Fitting an antibody to the pocket of a prolyl isomerase

The surface covered by this antibody was a pocket lined with aromatic and aliphatic side chains, ringed by loops carrying charged residues, glycines and prolines. It belonged to a peptidyl-prolyl cis-trans isomerase from Pseudomonadota, and the binder was an Fv made of VH and VL. All structures and outcomes described here came from a predictive model, so real binding may differ.

Target sequence: MKLLSTAILGLTLTLALTACNKEKTPPAADTPAAASTPAAAPTAEVPTSAPAAAPVAATELQKIDTVVGTGKEAVAGATAVVHYTGWLFVPAAPDRHGDKFDSSVGREPFSFPLGGGQVIKGWDEGVQGMKVGGKRTLIVPASYGYGERGVGPIPPNSNLIFDVELLDVK

Starting design: VH: QITLKESGPTLVKPTQTLTLTCTFSGFSRNTGLIEVSWIRQPPGKALEWLASIYSEGQKSNNPSLKSRLTVTKDTSKNQVVLTMTNMDPVDTATYYCARIDYTFNPDGLTMVWGQGTLVTVSS VL: DIQMTQSPSSLSTSVGDRVTITCRASQGISDGLAWYQQKPGKAPKLLIYAASNLYSGVASRFSGSGSGTDFTFTISSLQPEDVATYFCQQTYSYPWTFGQGTKLEIK

The two are predicted to dock like this:
Amino acid sequence: MKLLSTAILGLTLTLALTACNKEKTPPAADTPAAASTPAAAPTAEVPTSAPAAAPVAATELQKIDTVVGTGKEAVAGATAVVHYTGWLFVPAAPDRHGDKFDSSVGREPFSFPLGGGQVIKGWDEGVQGMKVGGKRTLIVPASYGYGERGVGPIPPNSNLIFDVELLDVK
Amino acid sequence: QITLKESGPTLVKPTQTLTLTCTFSGFSRNTGLIEVSWIRQPPGKALEWLASIYSEGQKSNNPSLKSRLTVTKDTSKNQVVLTMTNMDPVDTATYYCARIDYTFNPDGLTMVWGQGTLVTVSS
Amino acid sequence: DIQMTQSPSSLSTSVGDRVTITCRASQGISDGLAWYQQKPGKAPKLLIYAASNLYSGVASRFSGSGSGTDFTFTISSLQPEDVATYFCQQTYSYPWTFGQGTKLEIK
């Protein structure tokens, strides 16, 4: 059904093209030209959507509690159990979420020794002080993340933003 | 710990499509920054990266092979599958899968390779 | 694509000698470099990652250094079991690319 609605609307404009005389109507059906640029750059594409967004808005780790938990506090030496979602940090984007690169939501929770150097510095420092039931947004500068090297879908020198929910402390 | 094994045909005719499966055995985490890569090595030559797939299903393919490559995963079976179309004798190589767990620590990672499987392309 | 050029292509030396292999990237790759050992008929074995980090379980005679474009791999005292081909790999950006390898032999 969805297809039908669109098609009908499109056709009525044909008669008006002259009226606007701007003829921009470009029945240019827009243009297959766009199509020609294709996909052509498949592998390169993974990378490029992010770079332009790098005004350096994050130079320090930022921790923003969106829900303050009431349970056990995550302290160095404990094992934190979390759900998380991670995006490239794009200050101009909605919620500052650029491309999502990973999430545990809908999968098993992620468990790590807090302060143990098993995760990026932004997590080792940023999850400390959360209490079970809490939710925290971490804005992680590249130096607290993957630095100049990058990792997989995370380009070099990327600032990151995470939503972290603390599920348990062991 | 985790072991990887490549499986699929060892002899393929020119123009045919190759399908290889990488199966993980042992403990396997399917969340986090995990990359599974396909890498090949022609006899006596350097390694060549083919494609990677990540935890969220994001993919990267070697542009020199363009659209010949498809990589998919089945998390429930602990498998990653490589499909390579239009095989040619120059594609004769040992094909490896490798799993890299970055553990969110840029200075700490775990890497495991499969034993490799020789795929010969000839009539 | 980032090209990786290794030197030398082969090397023959004695047990106990210091071995040095170099790798040059065609552009800056920060510390995004790994070193591998590969014996005939076997998969590559990771030795060094992030230019200088020793992979778990790897002998301490292996080391790596460098950043940017010029990288060095060193075996401080060659052992008989170190006969292999050694490869560098840039891990900075896709596509991943490897050096052509250095075949190491004992005299």
């Amino acid at each position: 059904m969805k297809l039908l609605s669109t098609a009908i609307l499109g056709l009525t404009l044909t008669l008006a093209l002259t009226a606007c005389n701007k003829e921009k109507t470009p029945p240019a059906a827009d243009t297959p030209a766009a199509a020609s640029t294709p996909a052509a750059a498949p592998t390169a594409e993974v990378p490029t959507s992010a770079p332009a967004a790098a005004p350096v808005a994050a130079t320090e780790l930022q921790k923003i509690d969106t829900v303050v938990g009431t349970g056990k506090e995550a302290v160095a030496g404990a094992t934190a159990v979390v759900h998380y979602t991670g995006w490239l940090f794009v200050p101009a984007a909605p919620d500052r979420h650029g491309d999502k690169f990973d999430s545990s939501v809908g999968r098993e929770p992620f468990s790590f020794p807090l302060g143990g150097g098993q995760v990026i510095k932004g997590w080792d420092e940023g999850v400390q002080g959360m209490k079970v039931g809490g939710k925290r947004t971490l804005i992680v500068p590249a130096s607290y993340g993957y630095g100049e090297r990058g990792v997989g879908p995370i380009p070099p020198n990327s600032n990151l933003i995470f939503d972290v929910e603390l599920l348990d402390v062991k | 710990q985790i072991t990887l094994k490549e499986s699929g045909p060892t002899l393929v005719k020119p123009t045919q499509t190759l399908t290889l499966t990488c199966t993980f055995s042992g403990f396997s985490r399917n969340t986090g920054l995990i990359e599974v890569s396909w890498i090949r090595q022609p006899p006596g030559k350097a390694l060549e990266w083919l494609a990677s797939i990540y935890s969220e299903g994001q993919k990267s393919n070697n542009p020199s092979l363009k659209s010949r490559l498809t990589v998919t995963k089945d998390t429930s079976k602990n498998q990653v599958v490589l499909t390579m179309t239009n095989m040619d004798p120059v594609d004769t190589a040992t094909y490896y899968c490798a799993r890299i767990d970055y553990t969110f620590n840029p200075d700490g990672l775990t890497m495991v390779w499969g034993q490799g499987t020789l795929v010969t392309v000839s009539s | 694509d980032i090209q990786m050029t290794q030197s030398p292509s082969s090397l023959s030396t004695s047990v106990g000698d210091r071995v040095t292999i170099t790798c040059r990237a065609s552009q800056g790759i920060s510390d995004g470099l790994a070193w591998y050992q590969q014996k005939p008929g076997k998969a590559p074995k990771l030795l060094i990652y992030a230019a200088s980090n020793l992979y778990s379980g790897v002998a301490s005679r292996f080391s790596g250094s460098g950043s940017g474009t010029d990288f060095t791999f060193t075996i401080s005292s060659l052992q008989p079991e170190d006969v292999a081909t050694y490869f560098c790999q840039q891990t900075y950006s896709y596509p991943w690319t490897f050096g052509q390898g250095t075949k190491l032999e004992i005299k």

Numbering ran sequentially along each chain. Binder residues are marked VH or VL, and unmarked residues belong to the target.

At the start, CDR-H3 reached into the pocket with VH F104, while VH L33 lay against F101 and Y146. CDR-H2 met a charged stretch from K100 to R107, and CDR-L3 rested on the loop from R149 to P156. Each variant was built on the best design so far, the baseline, and compared with it.

The first variant combined two VH mutations, E to K at position 56 and Q to M at position 58. The glutamate had formed salt bridges with K100 and R107, although it sat near the acidic D102, and the glutamine had hydrogen bonded to the backbone of K100. The pair ranked far worse and was dropped. The model could no longer place the antibody reliably. Putting a lysine beside positive charges was a plausible cause, but losing the glutamine may also have mattered.

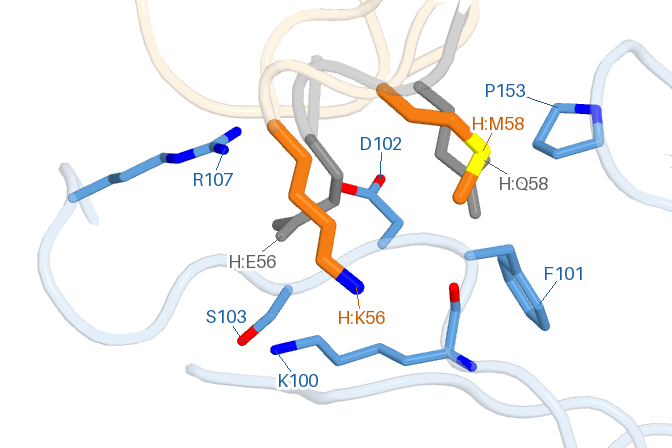
VH E to K at position 56 and Q to M at position 58 are laid onto the earlier pose near K100, D102 and R107, with old side chains gray, new ones orange and target residues blue. Each close-up shows one of several predicted models, with close polar atoms joined by dashes; some don't hold up in repeat predictions, and the text doesn't count them.

Next came L to M at position 33 of VH, where leucine had touched F101, D102, Y146 and I154. This variant ranked better and became the baseline. The antibody adopted a different pose, in which methionine left Y146, reached V151 and P153, and kept the other contacts, including a backbone hydrogen bond to D102. Its longer, flexible chain probably spanned this part of the site more easily.

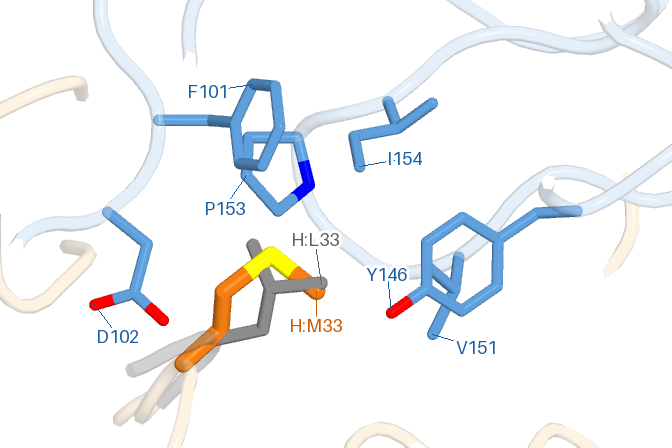
VH L to M at position 33 is shown among F101, D102, Y146, V151, P153 and I154, with the old binder laid onto the new pose.

Two VH aromatics were then replaced together, Y to M at position 54 and F to V at position 104. The tyrosine had rested on G152 and P153, and the phenylalanine had sat among Y84, F110, V119 and W123. The result ranked worse, so neither mutation was kept. In a changed pose, methionine lost G152, while valine lost Y84 and a backbone hydrogen bond with I120. Valine may have been too short for the pocket, though the two effects could not be separated.

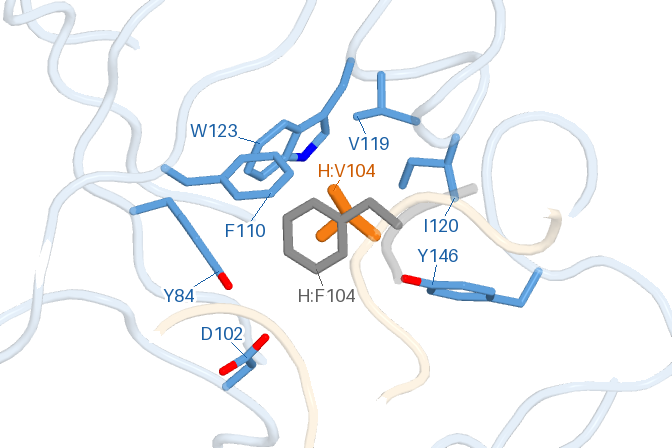
VH F to V at position 104 is shown with Y84, F110, V119, I120 and W123.

In VL, S to I at position 93 altered a CDR-L3 residue that only grazed E23. The ranking hardly moved, and the baseline stood. Isoleucine brushed T25 instead, apparently too lightly to matter.

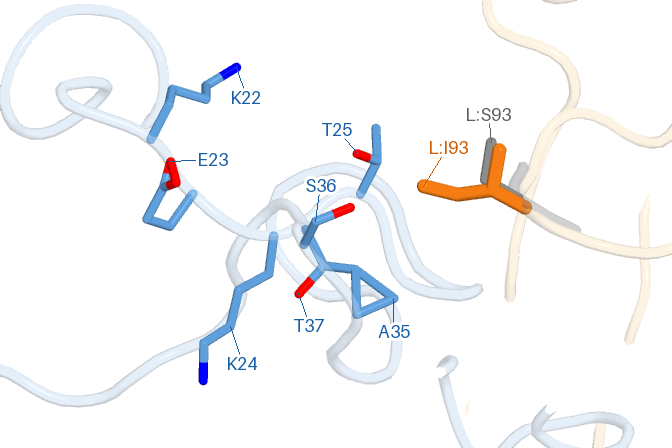
VL S to I at position 93 appears beside K22, E23, K24 and T25.

Another mutation, K to A at position 59 of VH, shortened a CDR-H2 side chain in faint contact with P27. It ranked about the same and was not carried forward. Alanine made no lasting contact, suggesting that the lysine had contributed little.

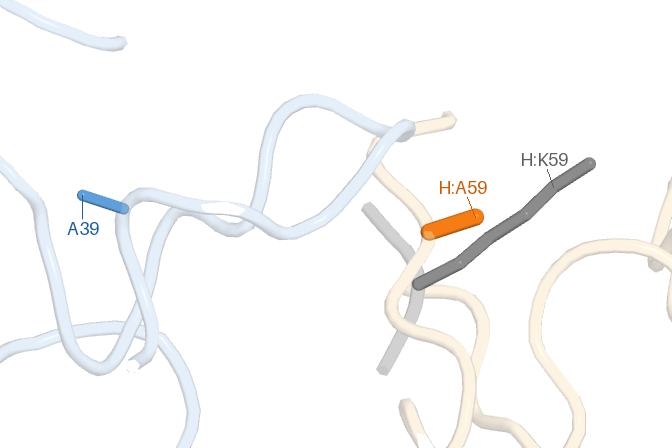
VH K to A at position 59 is drawn with the target's A39.

Back in CDR-H3, N to T at position 105 of VH changed a residue that lay against Q118 and shared a backbone hydrogen bond with it. This variant ranked roughly level with the baseline, so asparagine stayed. Threonine still touched Q118 without that bond, and one small polar residue seemed able to stand in for another.

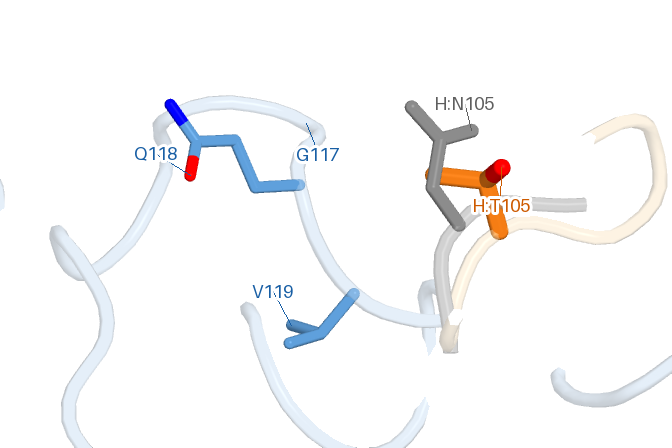
VH N to T at position 105 is shown beside G117, Q118 and V119.

The pocket residue was then changed alone, F to L at position 104 of VH. Its ring had contacted Y84, F110, V119 and W123. Leucine ranked better and was adopted. It held on to Y84, F110, W123 and the backbone bond with I120, although the V119 contact disappeared, as did the bond from VH M33 to D102. The contacts alone did not explain the gain, but leucine may have fitted the aromatic walls more comfortably than a rigid ring.

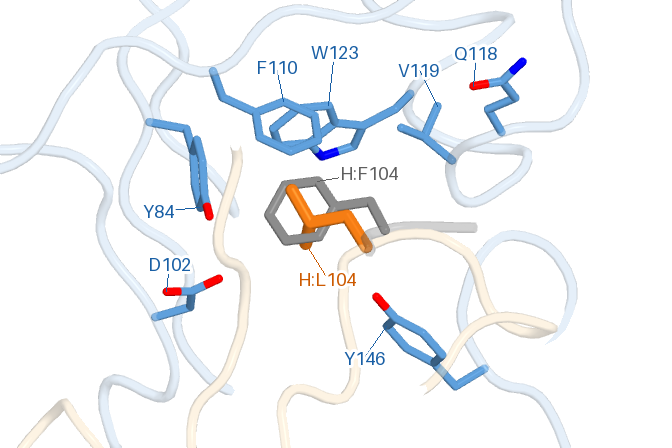
VH F to L at position 104 is shown among Y84, F110, V119 and W123.

The next variant paired Y to F at position 54 of VH with S to I at position 93 of VL. The tyrosine had lain on G152 and P153, while the serine now skimmed K24. Together they ranked better, and both entered the baseline. Phenylalanine preserved the tyrosine's contacts, and isoleucine settled against P156. Nonpolar side chains plausibly suited these prolines. The isoleucine had made no difference on an earlier baseline, but its new contact left the credit uncertain.

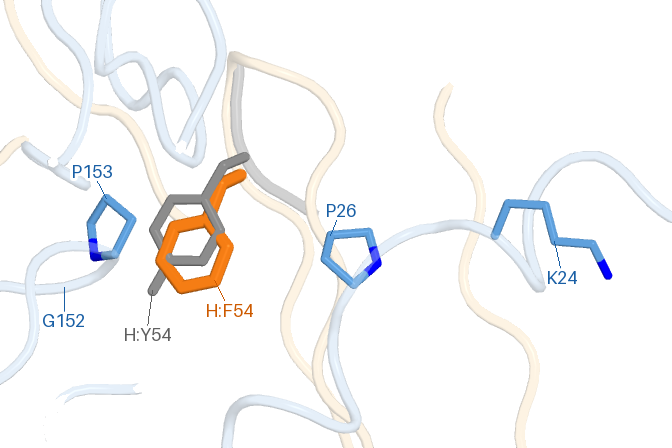
VH Y to F at position 54 appears with K24, P26, G152 and P153.

With N to L at position 105 of VH, a hydrophobic side chain replaced the asparagine leaning on Q118. That ranked worse and was discarded. Leucine still met Q118, but the pose shifted and VH P106 lost Y146, even as VH T31 gained a backbone bond to R107 and VL D31 reached R149. A greasy residue may have been a poor neighbor for the polar glutamine.

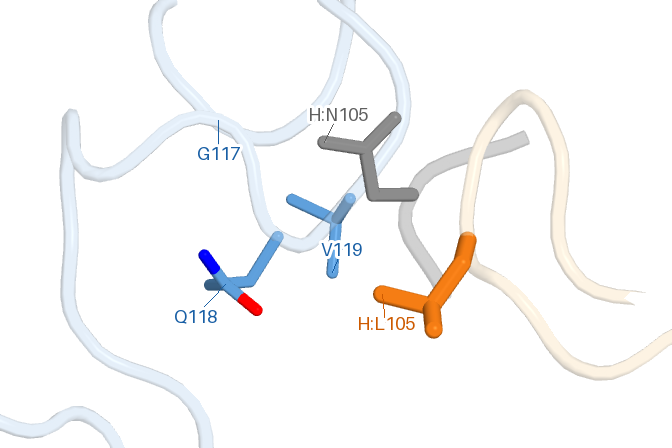
VH N to L at position 105 is drawn next to G117, Q118 and V119.

Two VH mutations followed, S to Q at position 55 and G to D at position 108, at sites with no consistent target contact. The combination ranked better and was carried forward. Neither new residue engaged the target steadily either, so the contacts offered no explanation. An indirect effect on loop shape was possible.

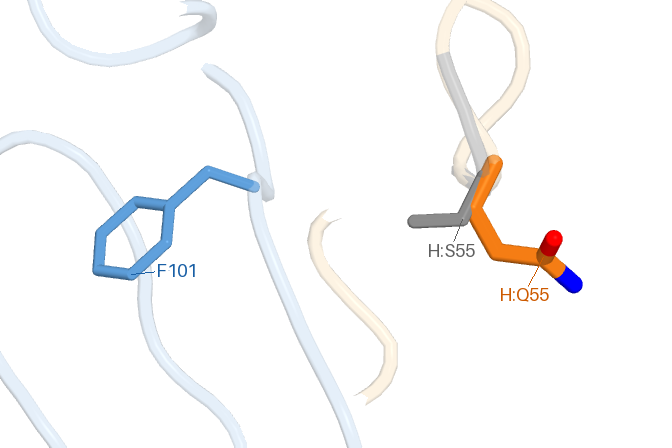
VH S to Q at position 55 is shown with F101.

Another VH pair joined G to P at position 32 with L to F at position 104. The glycine had lightly touched F101, D102 and R107, and the leucine by now contacted Y84, F110, V119, W123 and F162. The variant ranked worse, leaving the baseline intact. Phenylalanine met the same pocket residues, proline made only glancing contacts, and VH Y102 lost P153. This agreed with the earlier preference for leucine, though proline could also have strained CDR-H1.

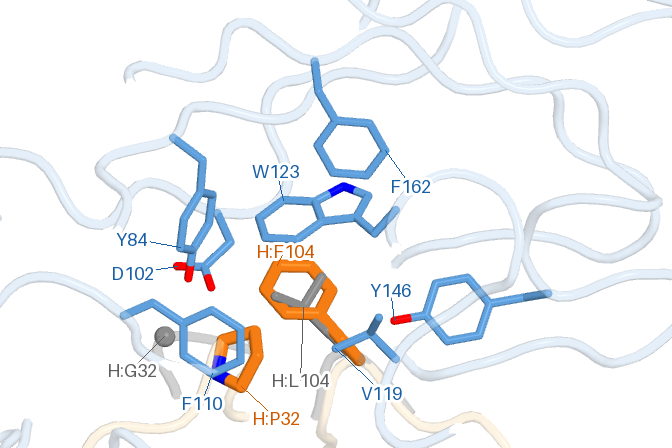
VH L to F at position 104 and G to P at position 32 appear with Y84, D102, F110, W123 and F162, with the old binder laid onto the new pose.

In VL, Y to F at position 92 removed the hydroxyl from a ring resting on P156. It ranked better and became the baseline. Phenylalanine touched both P156 and R149. Elsewhere, VH N30 gained hydrogen bonds to the backbones of E108 and P109, and the backbone of VH G32 gained one to D102. The plain ring may have lain more easily along the arginine, though those other bonds could also have contributed.

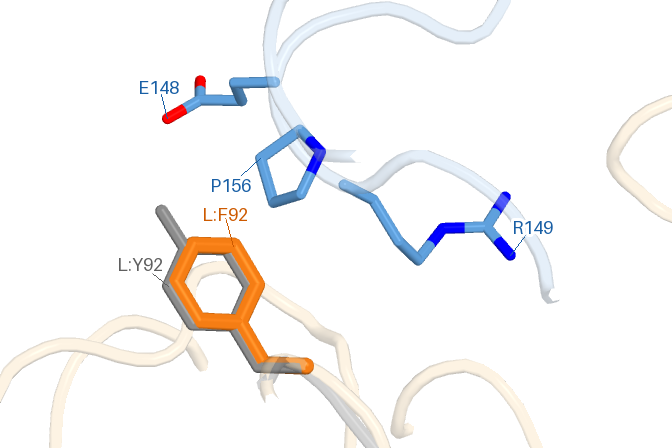
VL Y to F at position 92 is shown near E148, R149 and P156, with the old binder laid onto the new pose.

The mutation E to P at position 56 of VH replaced a glutamate that touched F101 and formed a salt bridge with K100. Proline ranked worse and was not retained. It stayed against both residues but could not pair with the lysine's charge. That loss was a likely cause, perhaps along with a stiffer backbone.

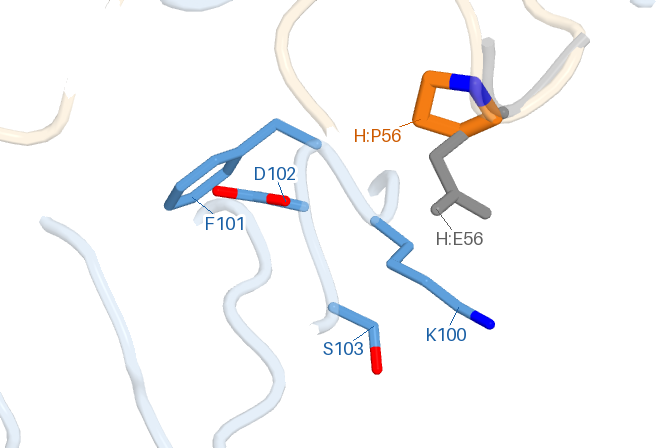
VH E to P at position 56 appears alongside K100, F101, D102 and S103.

On either side of the pocket leucine, VH then received T to L at position 103 and N to V at position 105. The threonine's backbone had hydrogen bonded to Y146, and the asparagine had contacted Q118. This pair ranked far worse and was set aside. The antibody took a different pose, with valine still on Q118 but the new leucine lacking any stable contact. Hydrophobic flanks may have changed how CDR-H3 sat, although neither mutation could be blamed alone.

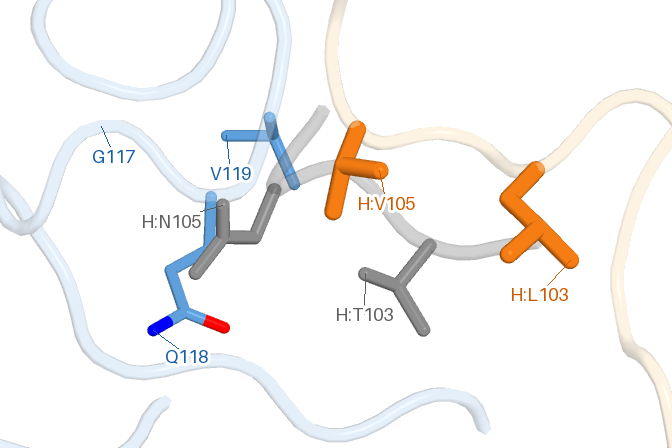
VH T to L at position 103 and N to V at position 105 are shown with G117, Q118 and V119.

The best design overall was the baseline that introduced VL F92. It also carried VL I93 and VH M33, F54, Q55, L104 and D108. It ranked far better than the start, and its interface was predicted with confidence.

Final design: VH: QITLKESGPTLVKPTQTLTLTCTFSGFSRNTGMIEVSWIRQPPGKALEWLASIFQEGQKSNNPSLKSRLTVTKDTSKNQVVLTMTNMDPVDTATYYCARIDYTLNPDDLTMVWGQGTLVTVSS VL: DIQMTQSPSSLSTSVGDRVTITCRASQGISDGLAWYQQKPGKAPKLLIYAASNLYSGVASRFSGSGSGTDFTFTISSLQPEDVATYFCQQTFIYPWTFGQGTKLEIK

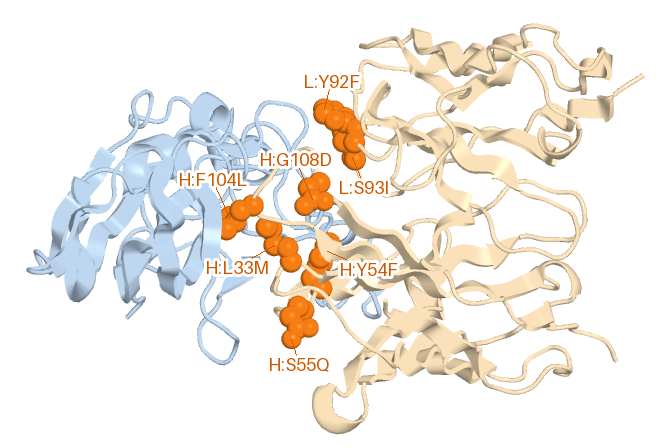
The final complex is shown with the target pale blue, the binder pale orange and side chains that differ from the start as orange spheres.

For this target, the predictions favored leucine at VH 104, seated among Y84, F110, V119, W123 and F162 with its backbone bonded to I120. Around that anchor they favored methionine at VH 33 and nonpolar rings on the loop containing P153 and P156, at VH 54 and VL 92, with the clearer evidence at VL 92. Acidic residues complemented the basic rim, as VH E56 paired with K100, while the unmutated VH D107 and VL D31 paired with R149. A small polar residue suited VH 105.

The predictions argued against giving up the acid at VH 56, restoring phenylalanine at VH 104 or placing leucine at VH 105. On evidence from paired mutations only, they also discouraged shrinking the anchor to valine or making both of its neighbors hydrophobic.